How can an antibody grip a surface that mixes greasy leucines and isoleucines with polar glutamines, a histidine and charged side chains? It must bury the first kind while leaving the rest with water or hydrogen-bond partners. This site on the polyhydroxyalkanoic acid system protein from Pseudomonas poses that problem.

Target: MAQEISITRFHALGLELAMDKARALVTDLSQQYGLKHQWSGNNASVKHGLTGITGQLKVAEDELRVYVDLNFLQRALKGLIEAEINKVLDSALT

Starting antibody Fv: VH: EVQLQESGPSLVKPSQTLSLTCSVTGDSITSDIWSWIRKFPGNKLEYMGYIDIDGDTAYHPSLKSRISITRDTSKNQHYLQLSSVTTEDTATYYCANWDLGYWGEGTLVTVSA VL: DIVLTQSPATLSVTPGDSVSLSCRASQSILFFLHWYQQKSHESPRLLIKYLLILESGIPSRFSGSGSGTDFTLSINSVETEDFGMYFCQQFANEPITFGGGTKLEIK

This is the structural model for those sequences.
Amino acid sequence: MAQEISITRFHALGLELAMDKARALVTDLSQQYGLKHQWSGNNASVKHGLTGITGQLKVAEDELRVYVDLNFLQRALKGLIEAEINKVLDSALT
Amino acid sequence: EVQLQESGPSLVKPSQTLSLTCSVTGDSITSDIWSWIRKFPGNKLEYMGYIDIDGDTAYHPSLKSRISITRDTSKNQHYLQLSSVTTEDTATYYCANWDLGYWGEGTLVTVSA
Amino acid sequence: DIVLTQSPATLSVTPGDSVSLSCRASQSILFFLHWYQQKSHESPRLLIKYLLILESGIPSRFSGSGSGTDFTLSINSVETEDFGMYFCQQFANEPITFGGGTKLEIK
């Protein structure tokens, strides 16, 4: 499995508004956590500078998908990381 | 199995350059990232910077104009140089690996006239 | 810089007590937190990585918890060898910073 975490979140914002929120979120998180990010269409890739943890965000008309690669983290952290991602998505999609 | 040992002078005069060596045994210094950390009187810790596997460095912004971390892979050592020291640089200096699981014993450096 | 505030500064306890040491971050650091112990005249010793992962060789009476900005190191039934300084450290964003420490001492 190339990815350790895969989260899908449904929304009713439509693509244009969802993209606006996603771009703001990625910008804010990149400044807060030292992420390098790159957009390609409706998809963002991110990398945490200090740890090298990578992730992807895919924005669609009715859903967001988040992927995180945990190459060097233990499985015990997976649940904690998923919970934190879900909290961030809850906030961003309101 | 990995062991680190700091060495260098214990007393340095203000305005001089503090130079320390970290000798590593049990692993090659090209297989990890190596850090310098210092502990001030009063138990405050400061992460000073690191040298990575490729020999590239990153430094704490407050030290960037005065700090240099280098290495000699043939001796399996890495080095800290801190220029223009003042009495505020008095601290115990440690070397450590990236995840800070292995630390040297530390060496107290006093900056005094 | 992300500031880590540890409290209390000093905690006096009797062996056998269970204790909690607080670390608060000035902004969310998610799970990018390590805990260290340093006894007198010793180097710091990594206890817990990534908030939750107990380092090899560390007794199971140590555990970490929290998220976001509020973190706790717990020691169940303190033993005499546990007295010393405890530091939290964040690596969420540069520069890497440490908390000011909590001194755990015998009552």

All structures and outcomes here are computed, and none has been checked by experiment. Numbering runs sequentially along each chain. Each step modifies the current lead, initially the starting design, and its mutations carry forward only where stated.

## Step 1: L30I and F91Y

Problem: Light-chain Leu30 rests against target Tyr33 and Glu84, and light-chain Phe91 against target Thr51. Does L30I with F91Y gain or lose affinity?

Solution: Predicted affinity falls sharply. Ile30 keeps the same partners, while Tyr91 trades the Thr51 contact for a backbone hydrogen bond to target His48. Lost packing may matter, but neither mutation is isolated.

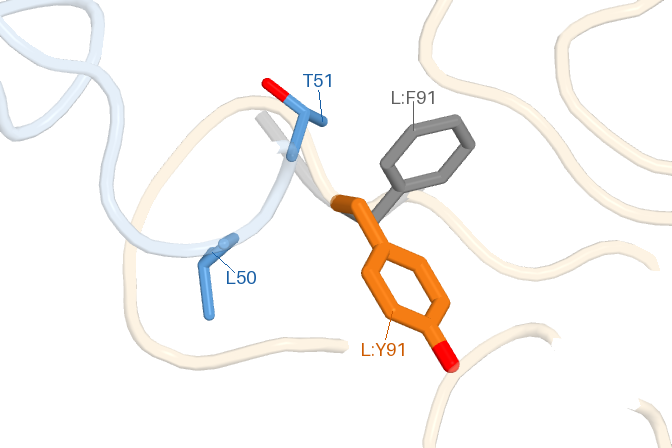
Light-chain F91Y, with the old side chain gray, the new one orange, and target Leu50 and Thr51 blue. Each close-up shows one of several predicted models, with close polar atoms joined by dashes; only those that persist from model to model count as bonds in the text.

## Step 2: A92P

Problem: Light-chain Ala92 contacts target Tyr33 and makes a backbone hydrogen bond to target His48. Verdict on A92P?

Solution: Strongly detrimental in the prediction. No reliable bound arrangement emerges. Proline restricts the backbone and lacks an amide hydrogen, which probably disrupts this loop's fit.

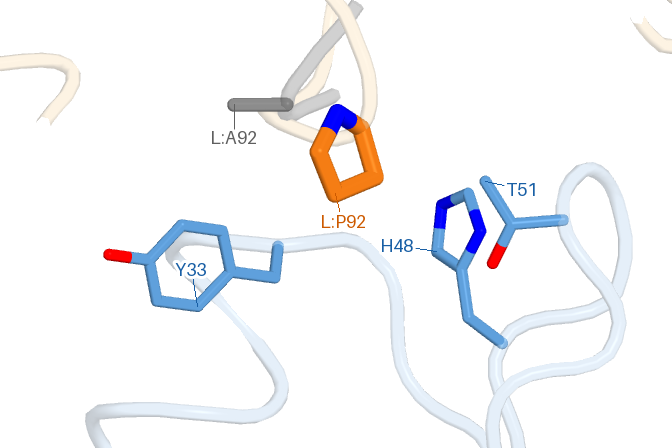
Light-chain A92P with target Tyr33, His48 and Thr51.

## Step 3: L30Y and A92I

Problem: Light-chain Leu30 and Ala92 both touch target Tyr33, and also reach target Glu84 and His48, respectively. Does L30Y with A92I bind more tightly or more loosely?

Solution: Far more loosely, as modelled. The antibody cannot be placed with confidence. Two larger side chains may crowd Tyr33, though either could be responsible.

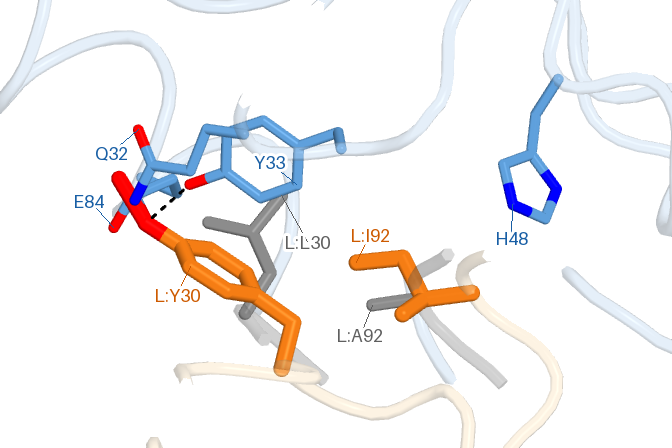
Light-chain A92I and L30Y with target Gln32, Tyr33, His48 and Glu84.

## Step 4: N93F

Problem: Light-chain Asn93 hydrogen-bonds to the backbone of target Gln31 and Gln32 and lies against Tyr33. What verdict does N93F earn?

Solution: Unfavourable; predicted binding drops steeply. Phe93 touches Gln32 and Tyr33, but its ring cannot replace the amide's hydrogen bonds, a likely cause. Light-chain Ser28 also loses its bonds to Tyr33.

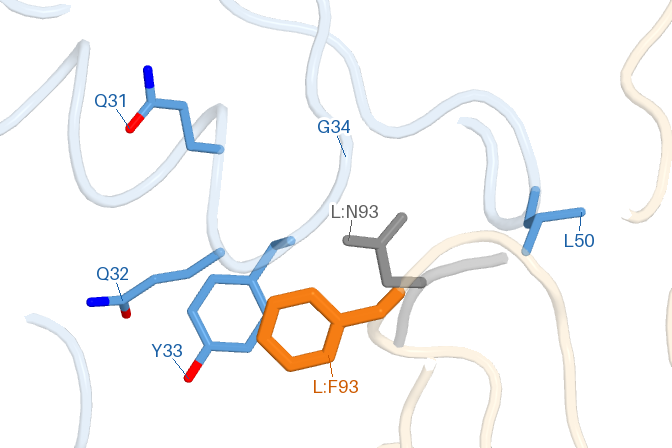
Light-chain N93F with target Gln31, Gln32, Tyr33 and Gly34.

## Step 5: F32G

Problem: Light-chain Phe32 nestles against target His48, Thr51 and Ile53. Where does F32G land relative to the current lead?

Solution: Far below it in the computation, with no dependable complex. Glycine presumably leaves a hollow where the ring bridges three target residues.

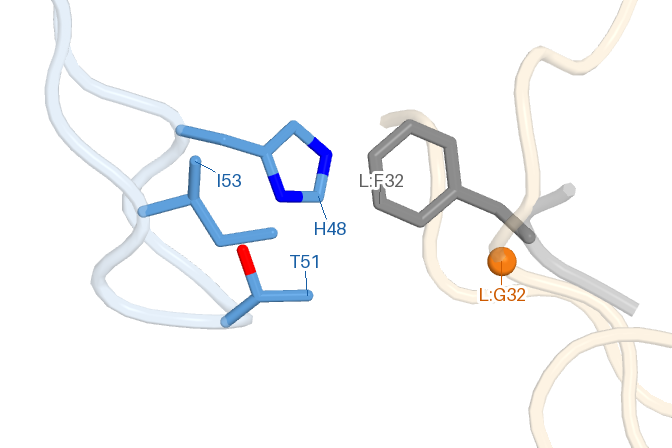
Light-chain F32G with target His48, Thr51 and Ile53.

## Step 6: F31N and F91N

Problem: Light-chain Phe31 contacts target Ile81, and light-chain Phe91 contacts target Thr51. Does F31N with F91N raise or lower affinity?

Solution: It lowers predicted affinity greatly, leaving the binding geometry uncertain. Small polar amides probably cover these surfaces poorly, though their separate costs are unknown.

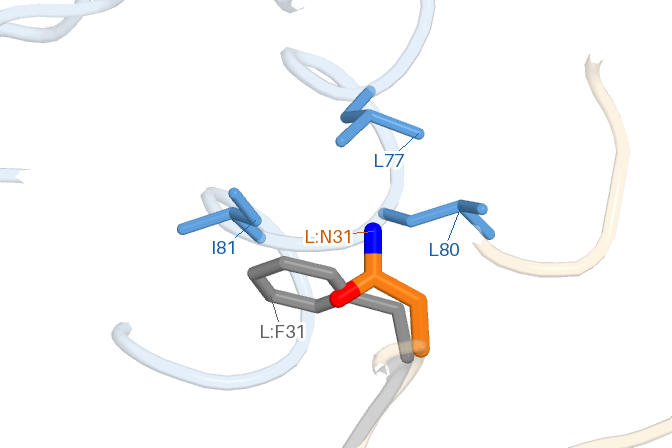
Light-chain F31N with target Leu77, Leu80 and Ile81.

## Step 7: Q27N

Problem: Light-chain Gln27 only grazes target Gln32. Verdict on Q27N?

Solution: About neutral in the prediction, so the current lead stays. The shorter Asn27 has no lasting target contact, suggesting that this glancing touch contributes little.

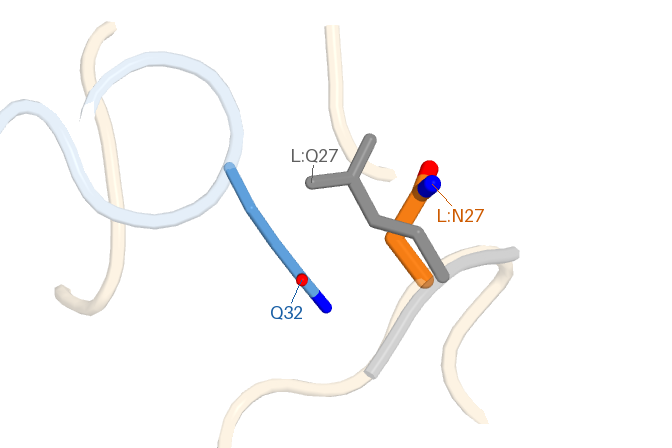
Light-chain Q27N with target Gln32.

## Step 8: F91G

Problem: Light-chain Phe91 leans on target Thr51. Does F91G tighten or loosen binding?

Solution: It loosens modelled binding. Gly91 merely brushes target His48 and Leu50, while target Tyr33 loses its packing with light-chain Ala92 and its backbone bond with light-chain Ser28. The ring may therefore support neighbouring contacts too.

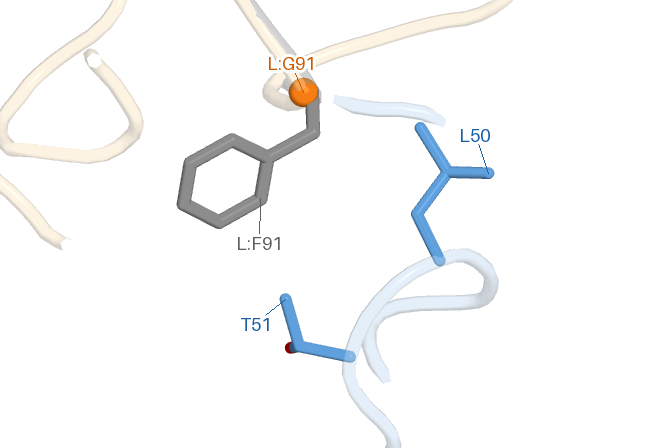
Light-chain F91G with target Leu50 and Thr51.

## Step 9: W98L and S28Y

Problem: Heavy-chain Trp98 lies against target Leu50, and light-chain Ser28 makes backbone and side-chain hydrogen bonds to target Tyr33. What verdict does W98L with S28Y earn?

Solution: Favourable; predicted binding goes up, and both mutations carry forward. Leu98 scarcely reaches Leu50. Tyr28 makes a backbone hydrogen bond to target Gln32, and both packs against and hydrogen-bonds to target Glu84. Light-chain Phe32 gains target Tyr33, and light-chain Lys49 gains target Leu73. Tyrosine's longer reach to the carboxylate is a plausible explanation, but neither mutation can be credited alone.

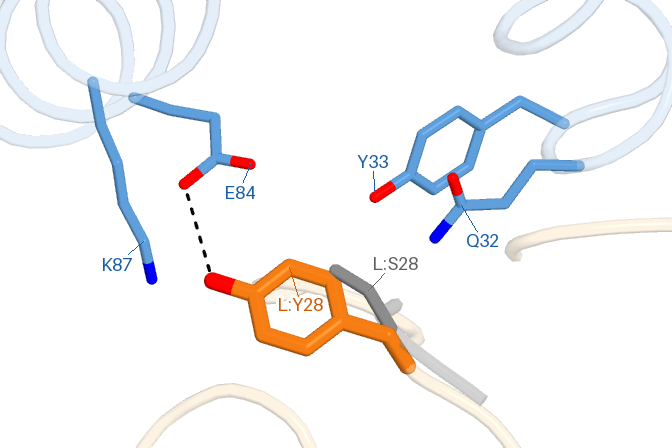
Light-chain S28Y with target Gln32, Tyr33, Glu84 and Lys87.

## Step 10: I29F and I96L

Problem: Light-chain Ile29 grazes target Tyr33, and light-chain Ile96 sits against target Leu50. Where does I29F with I96L land?

Solution: Far below the current lead, as computed. Both positions keep their contacts, but light-chain Lys49, Leu52 and Ile53 lose target Leu73, Leu80 and Leu77, respectively. The altered shapes may shift the antibody against that helix.

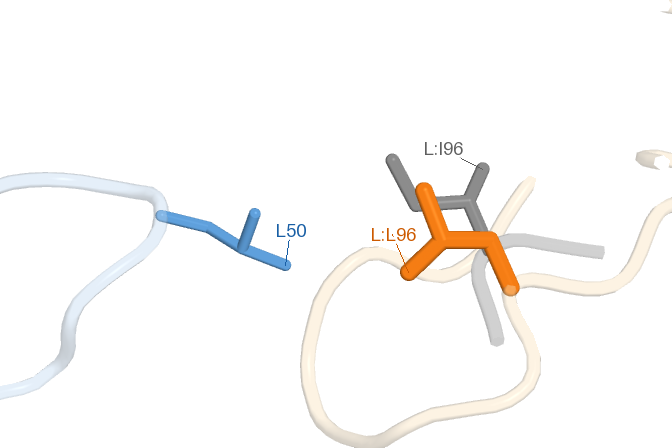
Light-chain I96L with target Leu50.

## Step 11: I29D

Problem: Light-chain Ile29 has only a faint contact with target Tyr33. Does I29D gain or lose affinity?

Solution: It loses much of its predicted affinity, and no convincing complex forms. So slight a contact cannot explain this. Isoleucine may brace its own loop, a job that would suit neither a charge nor a bulky ring.

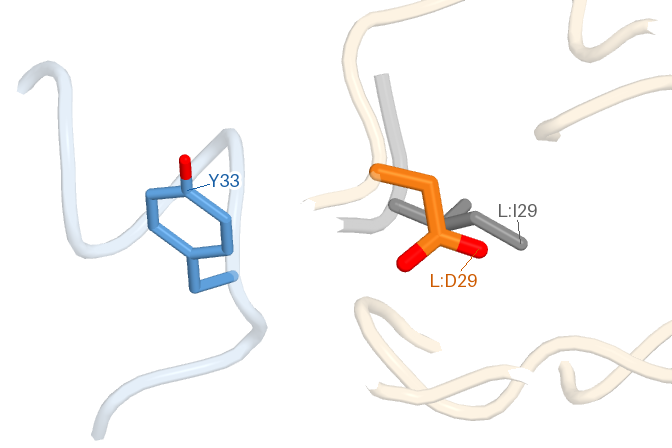
Light-chain I29D with target Tyr33.

## Step 12: F32L and A92V

Problem: Light-chain Phe32 now touches target Tyr33, His48, Thr51 and Ile53, sharing the first two with light-chain Ala92. Verdict on F32L with A92V?

Solution: Heavily detrimental, by prediction. Val92 preserves alanine's contacts, but Leu32 only skims His48 and Thr51, and light-chain Tyr28 loses its bond to target Gln32. Leucine probably underfills the ring's space, although valine may contribute.

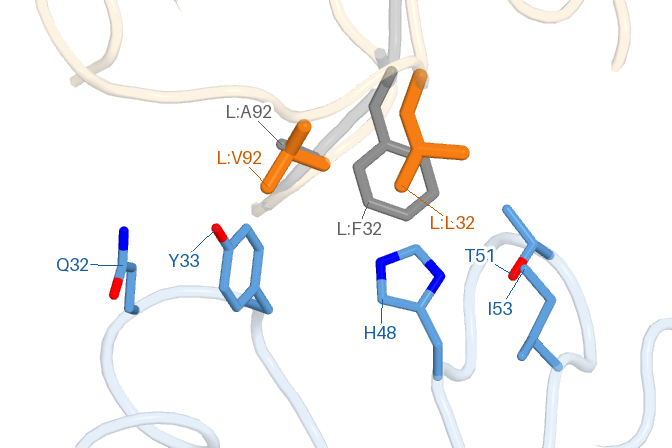
Light-chain A92V and F32L with target Tyr33, His48, Thr51 and Ile53.

## Step 13: F32Y and Y50V

Problem: Light-chain Phe32 occupies that same patch, while light-chain Tyr50 contacts target Thr51 and Leu77 and hydrogen-bonds to Gln74. Does F32Y with Y50V bind more tightly or more loosely?

Solution: Much more loosely in the model, with no trustworthy placement. The added hydroxyl may be hard to bury, valine may be too short to replace tyrosine, or both.

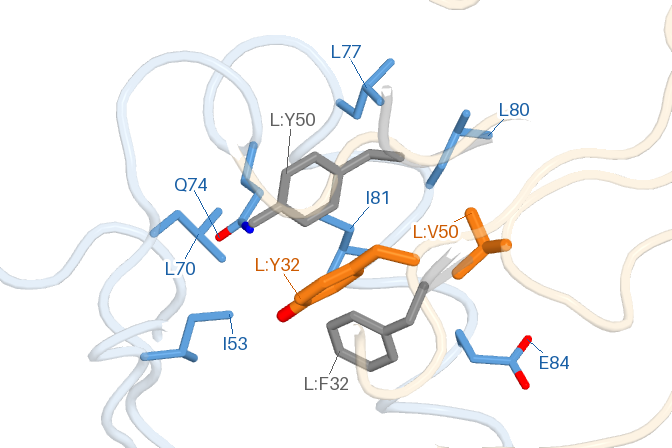
Light-chain F32Y and Y50V with target Ile53, Gln74, Leu77 and Ile81.

## Step 14: L51M

Problem: Light-chain Leu51 touches target Leu80 in the starting design but has no consistent contact in the current lead. What verdict does L51M earn?

Solution: Favourable; expected binding rises, and the mutation carries forward. Met51 brushes Leu80, while light-chain Leu52 moves from Leu80 to target Leu77. Flexible methionine may help the loop settle, though these small changes do not fully explain the gain.

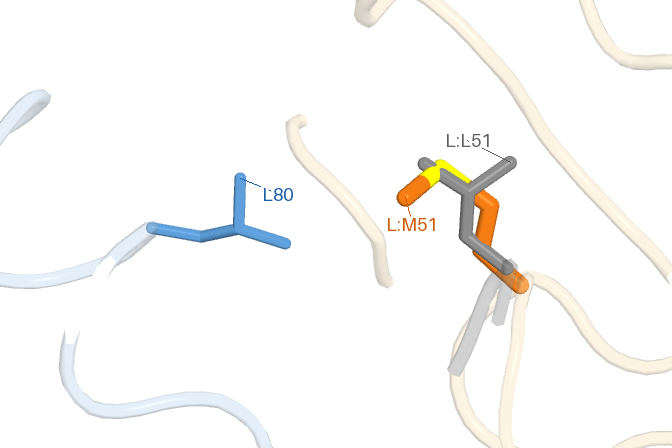
Light-chain L51M with target Leu80.

## Step 15: Y50R and A92S

Problem: Light-chain Tyr50 covers target Thr51, Leu73 and Leu77 and hydrogen-bonds to Gln74, while light-chain Ala92 engages target Tyr33 and His48. Where does Y50R with A92S land?

Solution: Below the current lead in predicted binding. Arg50 contacts target Phe72 and Leu77 without the Gln74 bond, and Ser92 keeps only the His48 backbone bond. Light-chain Tyr28 loses target Glu84. Despite new heavy-chain contacts with target Leu50 and Thr51, the more polar pair seems to fit less well.

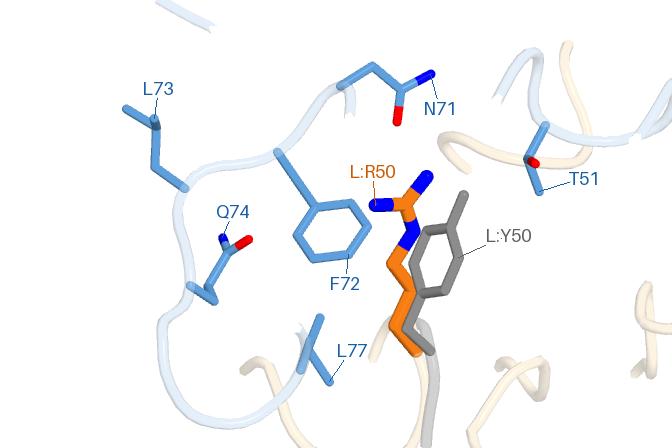
Light-chain Y50R with target Thr51, Phe72, Leu73, Gln74 and Leu77.

## Step 16: Y28S and F32L

Problem: Light-chain Tyr28 bonds to target Gln32 and Glu84, and light-chain Phe32 spans target Tyr33, His48, Thr51 and Ile53. Does Y28S with F32L gain or lose affinity?

Solution: The predicted loss is large. Ser28 bonds to Gln32 and Tyr33 but misses Glu84, and Leu32 again hardly reaches His48 and Thr51. This echoes step 12 and suggests that the ring matters, although F32L is never tested alone.

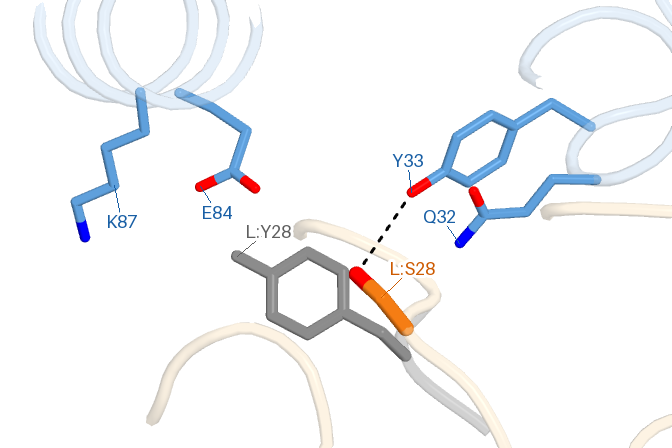
Light-chain Y28S with target Gln32, Tyr33, Glu84 and Lys87.

## What does this target want?

The best design combines heavy-chain W98L with light-chain S28Y and L51M. It is predicted to bind far better than the start, through a confidently modelled interface.

Final design: VH: EVQLQESGPSLVKPSQTLSLTCSVTGDSITSDIWSWIRKFPGNKLEYMGYIDIDGDTAYHPSLKSRISITRDTSKNQHYLQLSSVTTEDTATYYCANLDLGYWGEGTLVTVSA VL: DIVLTQSPATLSVTPGDSVSLSCRASQYILFFLHWYQQKSHESPRLLIKYMLILESGIPSRFSGSGSGTDFTLSINSVETEDFGMYFCQQFANEPITFGGGTKLEIK

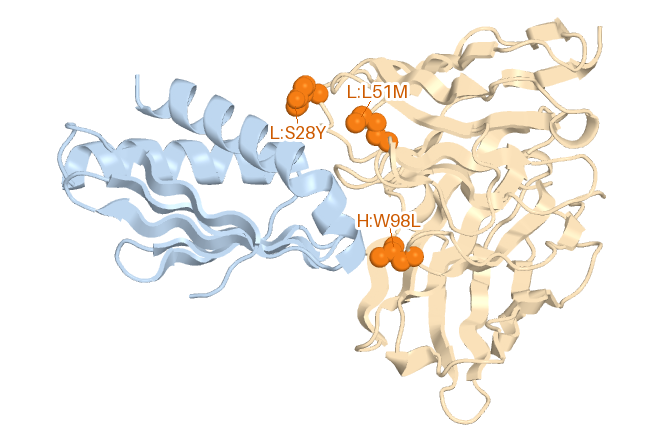
The whole final complex, with the target pale blue, the antibody pale orange and the changed side chains as orange spheres.

The predictions favor an interface carried by light-chain aromatics: Phe32 across target Tyr33, His48, Thr51 and Ile53, Phe91 on target Thr51, and Phe31 and Tyr50 along the greasy helix around target Leu77. They also favor hydrogen bonds from light-chain Asn93 to the target backbone and from a small light-chain Ala92 to target His48. Methionine suits light-chain position 51, and light-chain Tyr28 reaches target Glu84, though its benefit appears only alongside heavy-chain W98L.

In the light chain, the predictions argue against stripping the rings at 32 or 91, or placing proline at 92, phenylalanine at 93 or aspartate at 29. Larger residues at 92 and replacements for Tyr50 also look risky, though that evidence comes only from paired mutations.